The target is an alpha-L-rhamnosidase C-terminal domain-containing protein from Streptomyces.

Target sequence: MRPGDAGYRPFTVRPDARTGVDWARTSIRTLRGRASVDWARSGDSLRLAVEVPVGAEAEVHVPAARRRDTTAPHWAEYVRSEPGHVVYRVPHGRWEFAAKAESG

Starting nanobody, numbered sequentially along the chain: EVQLVESGGGLVQPGGSLRLSCAASGYTVSNRPMGWYRQAPGKGREFVAAIFRSGGTNYADSVKGRFTISRDNSKNTVYLQMNSLRAEDTAVYYCAAPPPYSYSDFYWGQGTQVTVSS

Backbone model:
């Protein structure tokens, strides 16, 4: 996770699903308070829960090949796709994303 | 205290247009997301559109290409331009601001009725 500046820029949530674990829970202190992320993998599916403190935003890097392989809250702004990740921006709150592996 | 006040609803023929307004107080539209939901009789509220701090937007599939969300920061107001209206767009339209925490209720306006009828 990368901190943002002054609480106006998004900090980065980027789970490292390459670690060989099926879940992780991490947190980071921001200028506005604690942000946290929980992710869990089950088969081809990944769920990602993000808590963003009041006054902050987050860039959430969802591990997925394409935007259509993700499910995002209506209040998550699509920003861009990158190799291996789809990037969304969320305001403060608790948000849940899902992703699936690309099927053949 | 956050207050969201909708206006601009009314009766319109199919194919017609309306522009809804949401004037906000205690909530700055330029630096937080804002949106619109609607509720037809006997149904739950459904998402219509959102505008984000960046100016980017998101739309429900049923309204893409027909509705446009926008904002005027100098008036602290968000708009929903509704074109090519259909009978199924008949609903009470609510201005909405997402909760500060996922377990909090949205800030909601009182709603404005839109009726599309020949």
């Amino acid at each position: 996770m990368r901190p943002g500046d002054a609480g106006y820029r998004p900090f980065t949530v980027r789970p490292d699903a390459r670690t060989g674990v099926d879940w992780a829970r991490t947190s980071i202190r921001t200028l506005r308070g604690r942000a946290s992320v929980d992710w869990a993998r089950s088969g081809d599916s990944l769920r990602l829960a993000v808590e963003v403190p009041v006054g902050a935003e987050a860039e959430v890097h969802v591990p997925a090949a394409r935007r259509r392989d993700t499910t995002a809250p209506h209040w998550a702004e699509y920003v861009r796709s990158e190799p291996g990740h789809v990037v969304y921006r969320v305001p403060h709150g608790r948000w849940e994303f899902a992703a699936k592996a690309e099927s053949g | 205290e956050v207050q969201l006040v909708e206006s601009g609803g009314g009766l319109v023929q199919p194919g017609g247009s309306l522009r809804l307004s949401c004037a906000a107080s205690g909530y700055t539209v330029s630096n937080r997301p804002m949106g619109w939901y609607r509720q037809a009789p006997g149904k739950g509220r459904e998402f219509v559109a959102a505008i984000f701090r960046s100016g980017g937007t998101n739309y429900a599939d049923s309204v893409k290409g027909r509705f446009t969300i926008s904002r005027d920061n100098s008036k602290n107001t968000v708009y929903l331009q509704m074109n090519s209206l259909r009978a199924e767009d008949t609903a009470v339209y609510y201005c909405a601001a997402p909760p500060p925490y996922s377990y909090s209720d949205f800030y909601w306006g009182q709603g404005t009725q839109v009726t599309v009828s020949s």

All structures and effects described here are predicted by computation, and none has been checked by experiment.

## Design 1

What happens when the starting nanobody receives Phe52Arg in CDR2 and Pro98Gln in CDR3?

Prediction: The modelled interaction gets much weaker, and no reliable complex emerges. Originally, Phe52 lies against target Trp75, Ala76 and Glu77, and Pro98 also meets Trp75. Flexible polar chains probably cover this tryptophan less well than the rings they replace, though either mutation could be responsible.

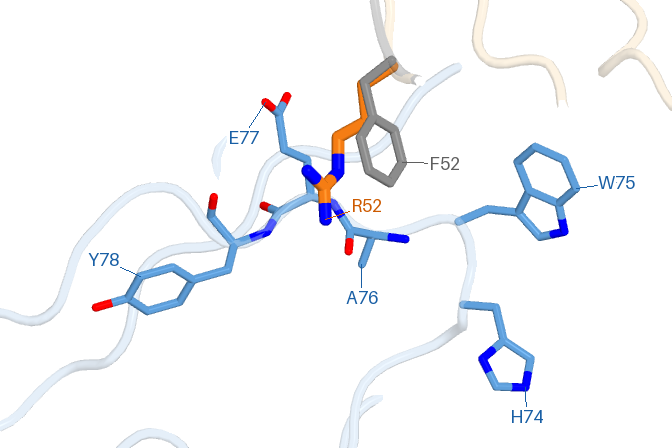
Phe52Arg near target Trp75, Ala76 and Glu77, with the old side chain gray, the new one orange and target residues blue. In every panel, a dashed line is a polar contact in that particular model; the text counts only contacts that most of the models share.

## Design 2

How does the starting sequence respond to Ala50Tyr in CDR2 and Pro99Ile in CDR3?

Prediction: The pair is predicted to be very damaging, leaving the binder's placement uncertain. Ala50 touches target Trp75 with just a methyl group, so tyrosine may not fit there. Pro99 only grazes target His92, but replacing it could also reshape the loop.

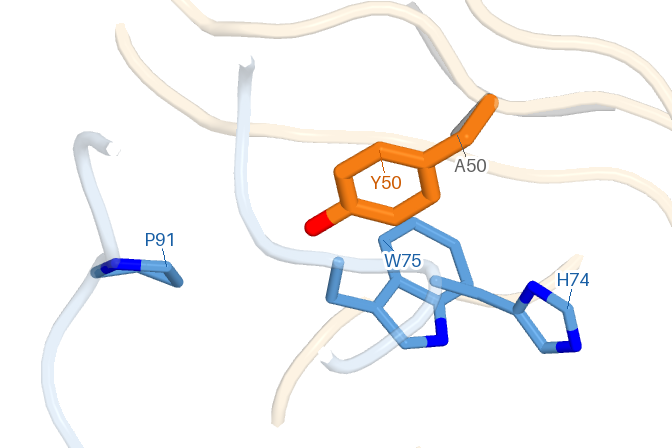
Ala50Tyr beside target His74, Trp75 and Pro91.

## Design 3

What is the effect of Pro99Ser and Pro100Leu, both in CDR3?

Prediction: They are predicted to improve binding, and this design becomes the parent sequence. Where Pro99 grazed target His92, Ser99 hydrogen-bonds to it through its backbone. Leu100, like the proline before it, only brushes target Val54 and His92. Binder Asn58 gains a hydrogen bond to the backbone of target Ala76, and binder Tyr103 now meets target Pro53. Replacing prolines frees the backbone and restores its amide hydrogens, which may help the loop settle.

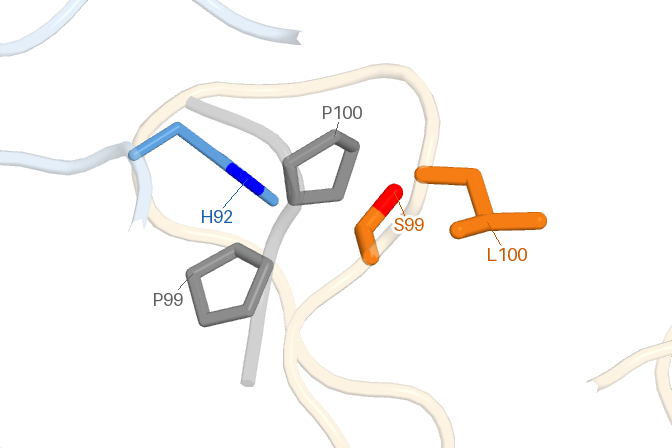
Pro99Ser and Pro100Leu with target His92.

## Design 4

How does the new parent sequence fare with Arg53Tyr in CDR2 and Pro98Thr in CDR3?

Prediction: This is a far poorer predicted binder, with no dependable docking arrangement. In the parent, Arg53 rests on target Tyr8 and forms a salt bridge with Glu57, despite the like charge of target Arg89 nearby. Tyrosine cannot form that bridge, and threonine removes the proline ring from target Trp75. This pair cannot show which loss matters more.

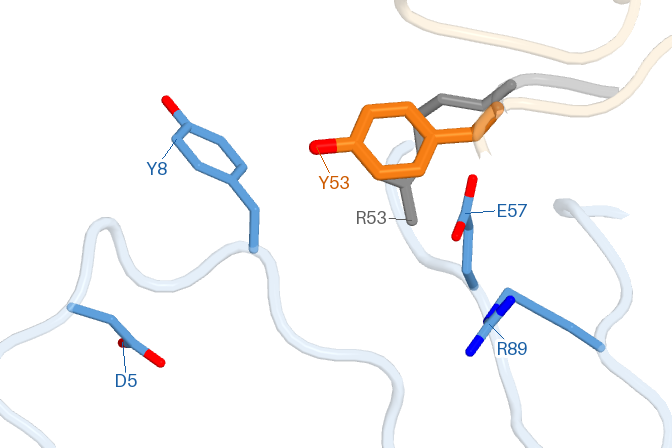
Arg53Tyr among target Tyr8, Glu57 and Arg89.

## Design 5

What follows from Gly35Met in CDR1 together with Ser102Tyr in CDR3?

Prediction: The predicted effect is strongly negative, and the complex cannot be modelled reliably. Gly35 sits at the edge of target Trp75, and Ser102 lightly touches target Val54 and His92. Both replacements add bulk. Glycine may be what leaves room for the tryptophan, in which case methionine would crowd it out.

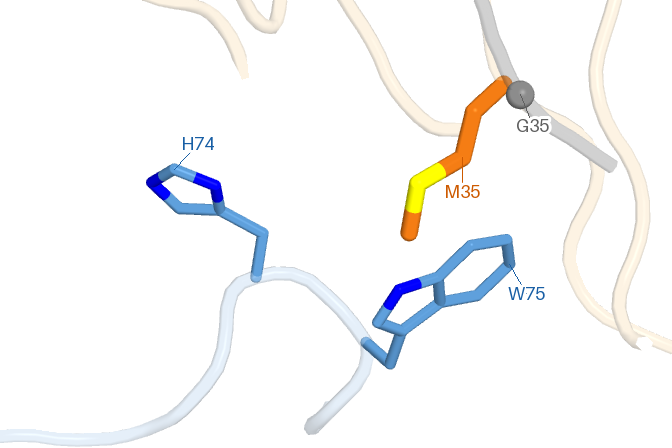
Gly35Met next to target His74 and Trp75.

## Design 6

What do Arg53Ser in CDR2 and Leu100Tyr in CDR3 do?

Prediction: The modelled interaction gets weaker. Short, neutral Ser53 hardly reaches target Glu57, giving up the salt bridge and the contact with target Tyr8. Tyr100 leans on target Arg2, whereas leucine skimmed Val54 and His92. That new contact plausibly fails to repay the lost charge pair.

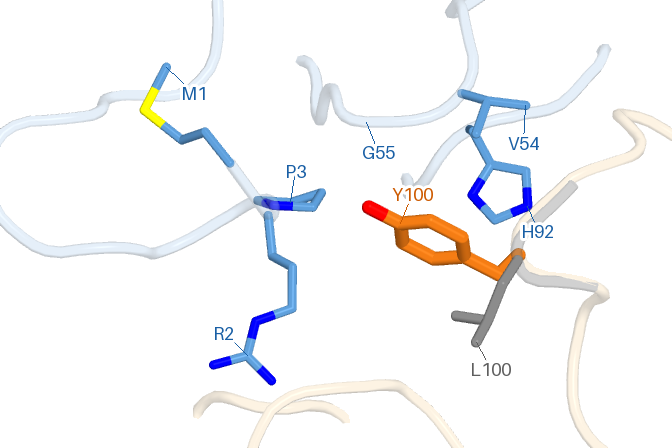
Leu100Tyr with target Arg2, Val54 and His92.

## Design 7

How does the parent sequence respond to Gly35Leu in CDR1 and Phe52Gln in CDR2?

Prediction: They are predicted to impair binding severely, and no credible complex forms in the model. Both positions border target Trp75. Leucine adds bulk where glycine had no side chain, while glutamine removes the aromatic face that covered target Trp75, Ala76 and Glu77. Crowding, lost packing or both could explain the result.

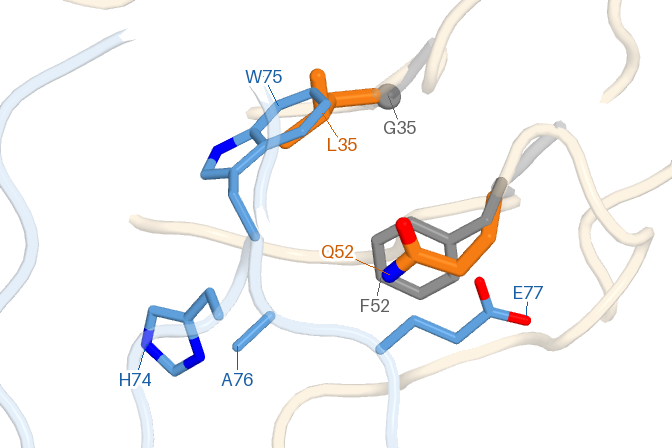
Gly35Leu and Phe52Gln around target His74 to Glu77.

## Design 8

What comes of Ser102Thr and Tyr103Leu in CDR3?

Prediction: The modelled interaction gets stronger, making this the new parent sequence. Ser102 made only glancing contacts, but Thr102 forms a backbone hydrogen bond to target His92. Leu103 keeps the tyrosine's contacts with target Glu51, Pro53 and Gly93, and exchanges Val54 for Arg94. Binder Ser104 also gains a hydrogen bond to Arg94. Together, the mutations seem to seat CDR3 better along this stretch.

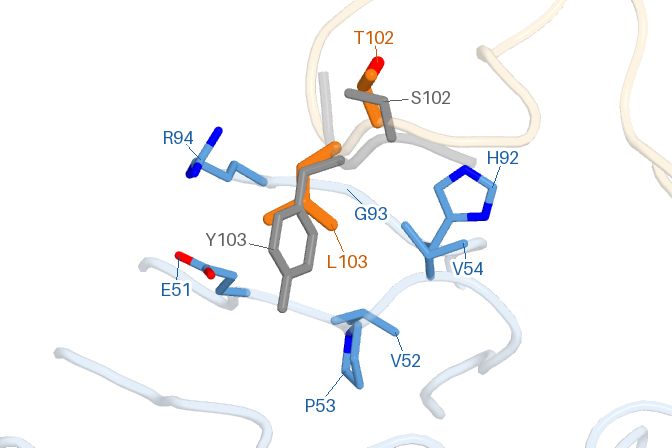
Ser102Thr and Tyr103Leu near target Glu51, Pro53, His92 and Arg94.

## Design 9

What is the effect of Leu103Asn and Phe106Tyr in CDR3?

Prediction: The result is a poorer predicted binder. Asn103 hydrogen-bonds to target Glu51, pairs backbone to backbone with Arg94 and still touches Gly93, but loses leucine's packing against Glu51, Pro53 and Arg94. Tyr106 stays against target Trp75 and adds a hydrogen bond to it. Meanwhile, the bonds from binder Thr102 to target His92 and binder Ser104 to target Arg94 disappear. Polar groups must shed water to pair up, so the new bonds may bring little net gain.

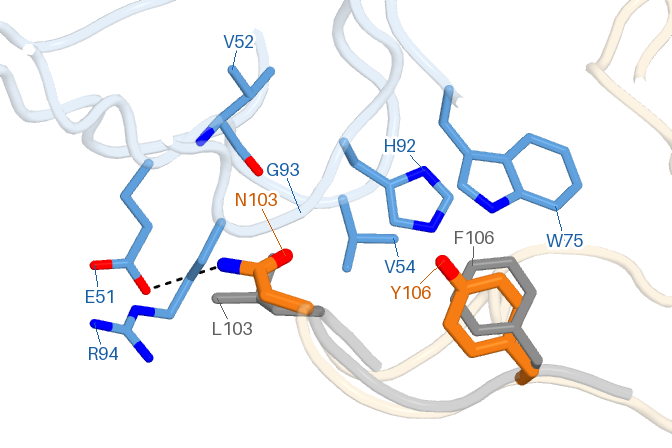
Leu103Asn and Phe106Tyr with target Glu51, Trp75 and Arg94.

## Design 10

How does the parent sequence fare with Asn31Gln in CDR1 and Leu103Gln in CDR3?

Prediction: The predicted effect is negative. Neither residue at binder position 31 makes lasting contact with the target, which points to position 103. Gln103 hydrogen-bonds to the backbone of target Val52, but retains only Gly93 of leucine's packing partners. Binder Thr102 also loses its bond to target His92. As with asparagine, a polar amide seems less suitable here than a nonpolar side chain.

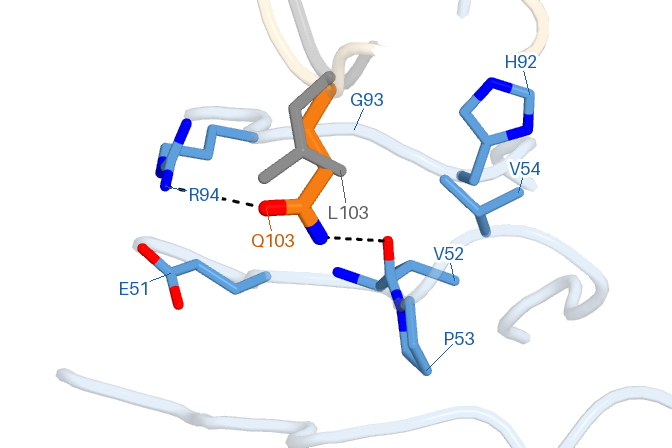
Leu103Gln near target Val52, Pro53 and Gly93.

## Design 11

What happens with Arg53Tyr and Ser54Gly in CDR2?

Prediction: These mutations are predicted to impair binding. Tyr53 lies against target Gly4 and Glu57, replacing the salt bridge to Glu57 with a hydrogen bond. Gly54 loses serine's hydrogen bond to target Glu77, although the backbone of binder Gly56 picks one up. These substitutes probably suit the acidic residues less well. Since the complex holds together with Tyr53, Pro98Thr becomes the likelier cause of the larger loss in design 4.

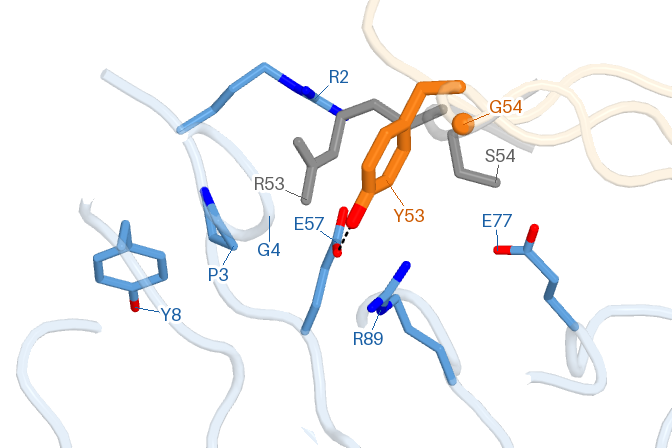
Arg53Tyr and Ser54Gly with target Gly4, Glu57 and Glu77.

## Design 12

What if Ser54Gly is paired instead with Pro98Ser in CDR3?

Prediction: The modelled interaction gets far weaker, with no trustworthy binding geometry. The mutations remove the hydroxyl that bonds to target Glu77 and the ring that touches target Trp75. Ser54Gly did not prevent docking in design 11, so suspicion again falls on Pro98, which may both cover the tryptophan and hold CDR3 in shape.

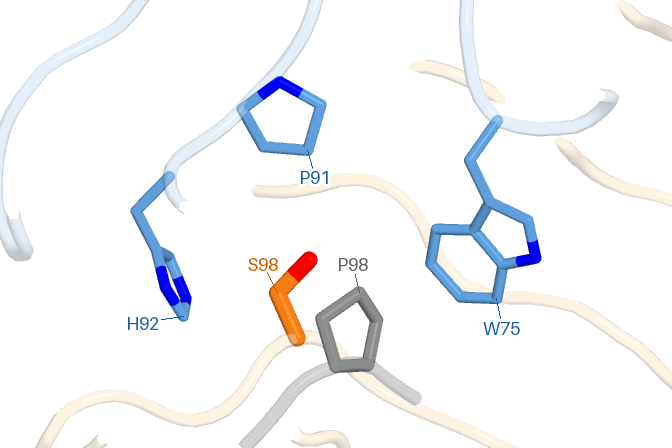
Pro98Ser beside target Trp75, Pro91 and His92.

## Design 13

What do Ser99Thr and Phe106Tyr in CDR3 do?

Prediction: The pair is predicted to be damaging. Thr99 preserves the backbone hydrogen bond to target His92, and Tyr106 again adds a hydrogen bond to its packing on target Trp75. However, binder Asn58 loses its bond to the backbone of target Ala76. The local contacts do not readily explain the decline, though Phe106Tyr is shared with design 9 and its hydroxyl may slightly displace the tryptophan.

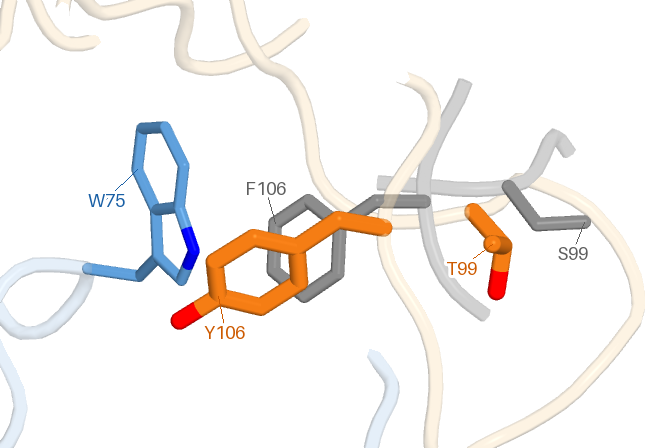
Ser99Thr and Phe106Tyr with target Trp75.

## Design 14

How does the parent sequence respond to Phe52Asn in CDR2 and Phe106Ile in CDR3?

Prediction: It becomes a much poorer predicted binder, which the model cannot place with confidence. Both phenylalanines lie against target Trp75, and Phe52 also covers Ala76 and Glu77. Asparagine is small and polar, while isoleucine is hydrophobic but lacks a flat face. Losing both rings probably dismantles much of the tryptophan's pocket.

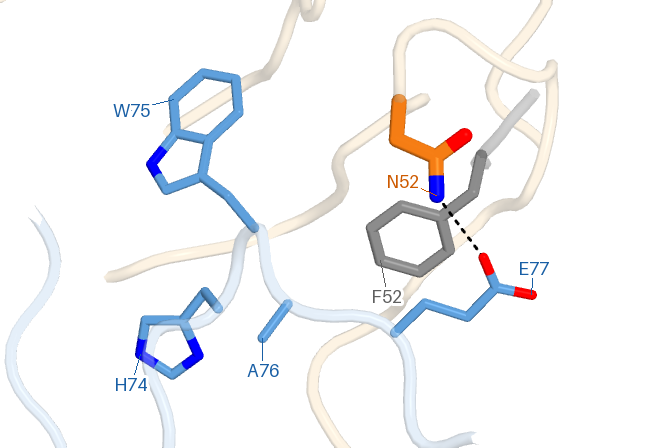
Phe52Asn near target Trp75, Ala76 and Glu77.

## Design 15

What follows from Asn58Phe in CDR2 and Ala97Ile in CDR3?

Prediction: The predicted effect is large and negative, with no well-defined complex. Asn58 hydrogen-bonds to the backbone of target His74 and Ala76, which a phenylalanine side chain cannot do. Ala97 has no persistent target contact, but a bulkier residue could disturb the base of CDR3 next to Pro98.

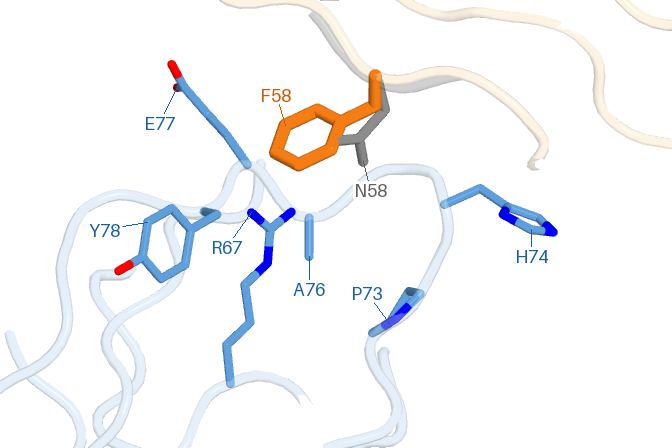
Asn58Phe alongside target Pro73, His74 and Ala76.

## Design 16

What is the effect of Arg32Tyr in CDR1 and Leu103Pro in CDR3?

Prediction: The pair is predicted to be advantageous and is carried forward. Arg32 had no stable target contact, whereas Tyr32 rests against target His92. Pro103 keeps only Glu51 among leucine's partners, and the bonds from binder Thr102 to target His92 and binder Ser104 to target Arg94 are lost. In exchange, binder Pro98 gains packing against target His92 and Trp95, plus a backbone hydrogen bond to His92. A closer fit around that histidine may outweigh the losses, but neither mutation can be credited alone.

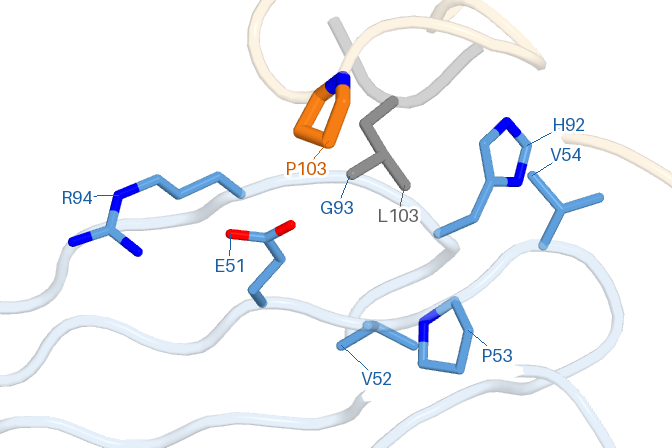
Leu103Pro near target Glu51, Pro53 and Arg94.

## What the predictions favor

Design 16 is the best overall and a far better predicted binder than the start, with a confidently modelled interface. Relative to the starting sequence, it carries Arg32Tyr, Pro99Ser, Pro100Leu, Ser102Thr and Tyr103Pro.

Final sequence: EVQLVESGGGLVQPGGSLRLSCAASGYTVSNYPMGWYRQAPGKGREFVAAIFRSGGTNYADSVKGRFTISRDNSKNTVYLQMNSLRAEDTAVYYCAAPSLYTPSDFYWGQGTQVTVSS

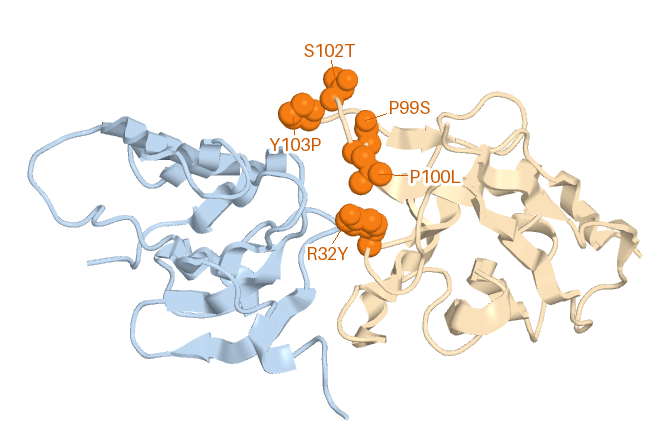
The final complex, with the target pale blue, the binder pale orange and side chains that differ from the start as orange spheres.

Above all, the predictions favor a snug, largely nonpolar pocket for target Trp75. Binder Pro33, Tyr37, Ala50, Phe52, Pro98 and Phe106 line it, with Tyr37 also supplying a hydrogen bond. Beside the pocket, binder Phe47 covers target His74 and binder Asn58 bonds to its backbone. The target's acidic residues appear to prefer binder Arg53 opposite Glu57 and binder Ser54 opposite Glu77.

The gains cluster around target His92. The favored binder offers it an aromatic ring at position 32, leucine at 100, and backbone hydrogen bonds from Pro98 and Ser99. At binder position 103, near target Glu51, leucine or proline appears preferable to a polar amide.

Because all mutations came in pairs, the cautions for individual binder positions are inferences. The predictions argue against adding bulk at Gly35 or Ala50, replacing Phe52, Arg53, Asn58 or Pro98, and swapping Phe106 for tyrosine or isoleucine. They also discourage trading close nonpolar packing for an extra hydrogen bond.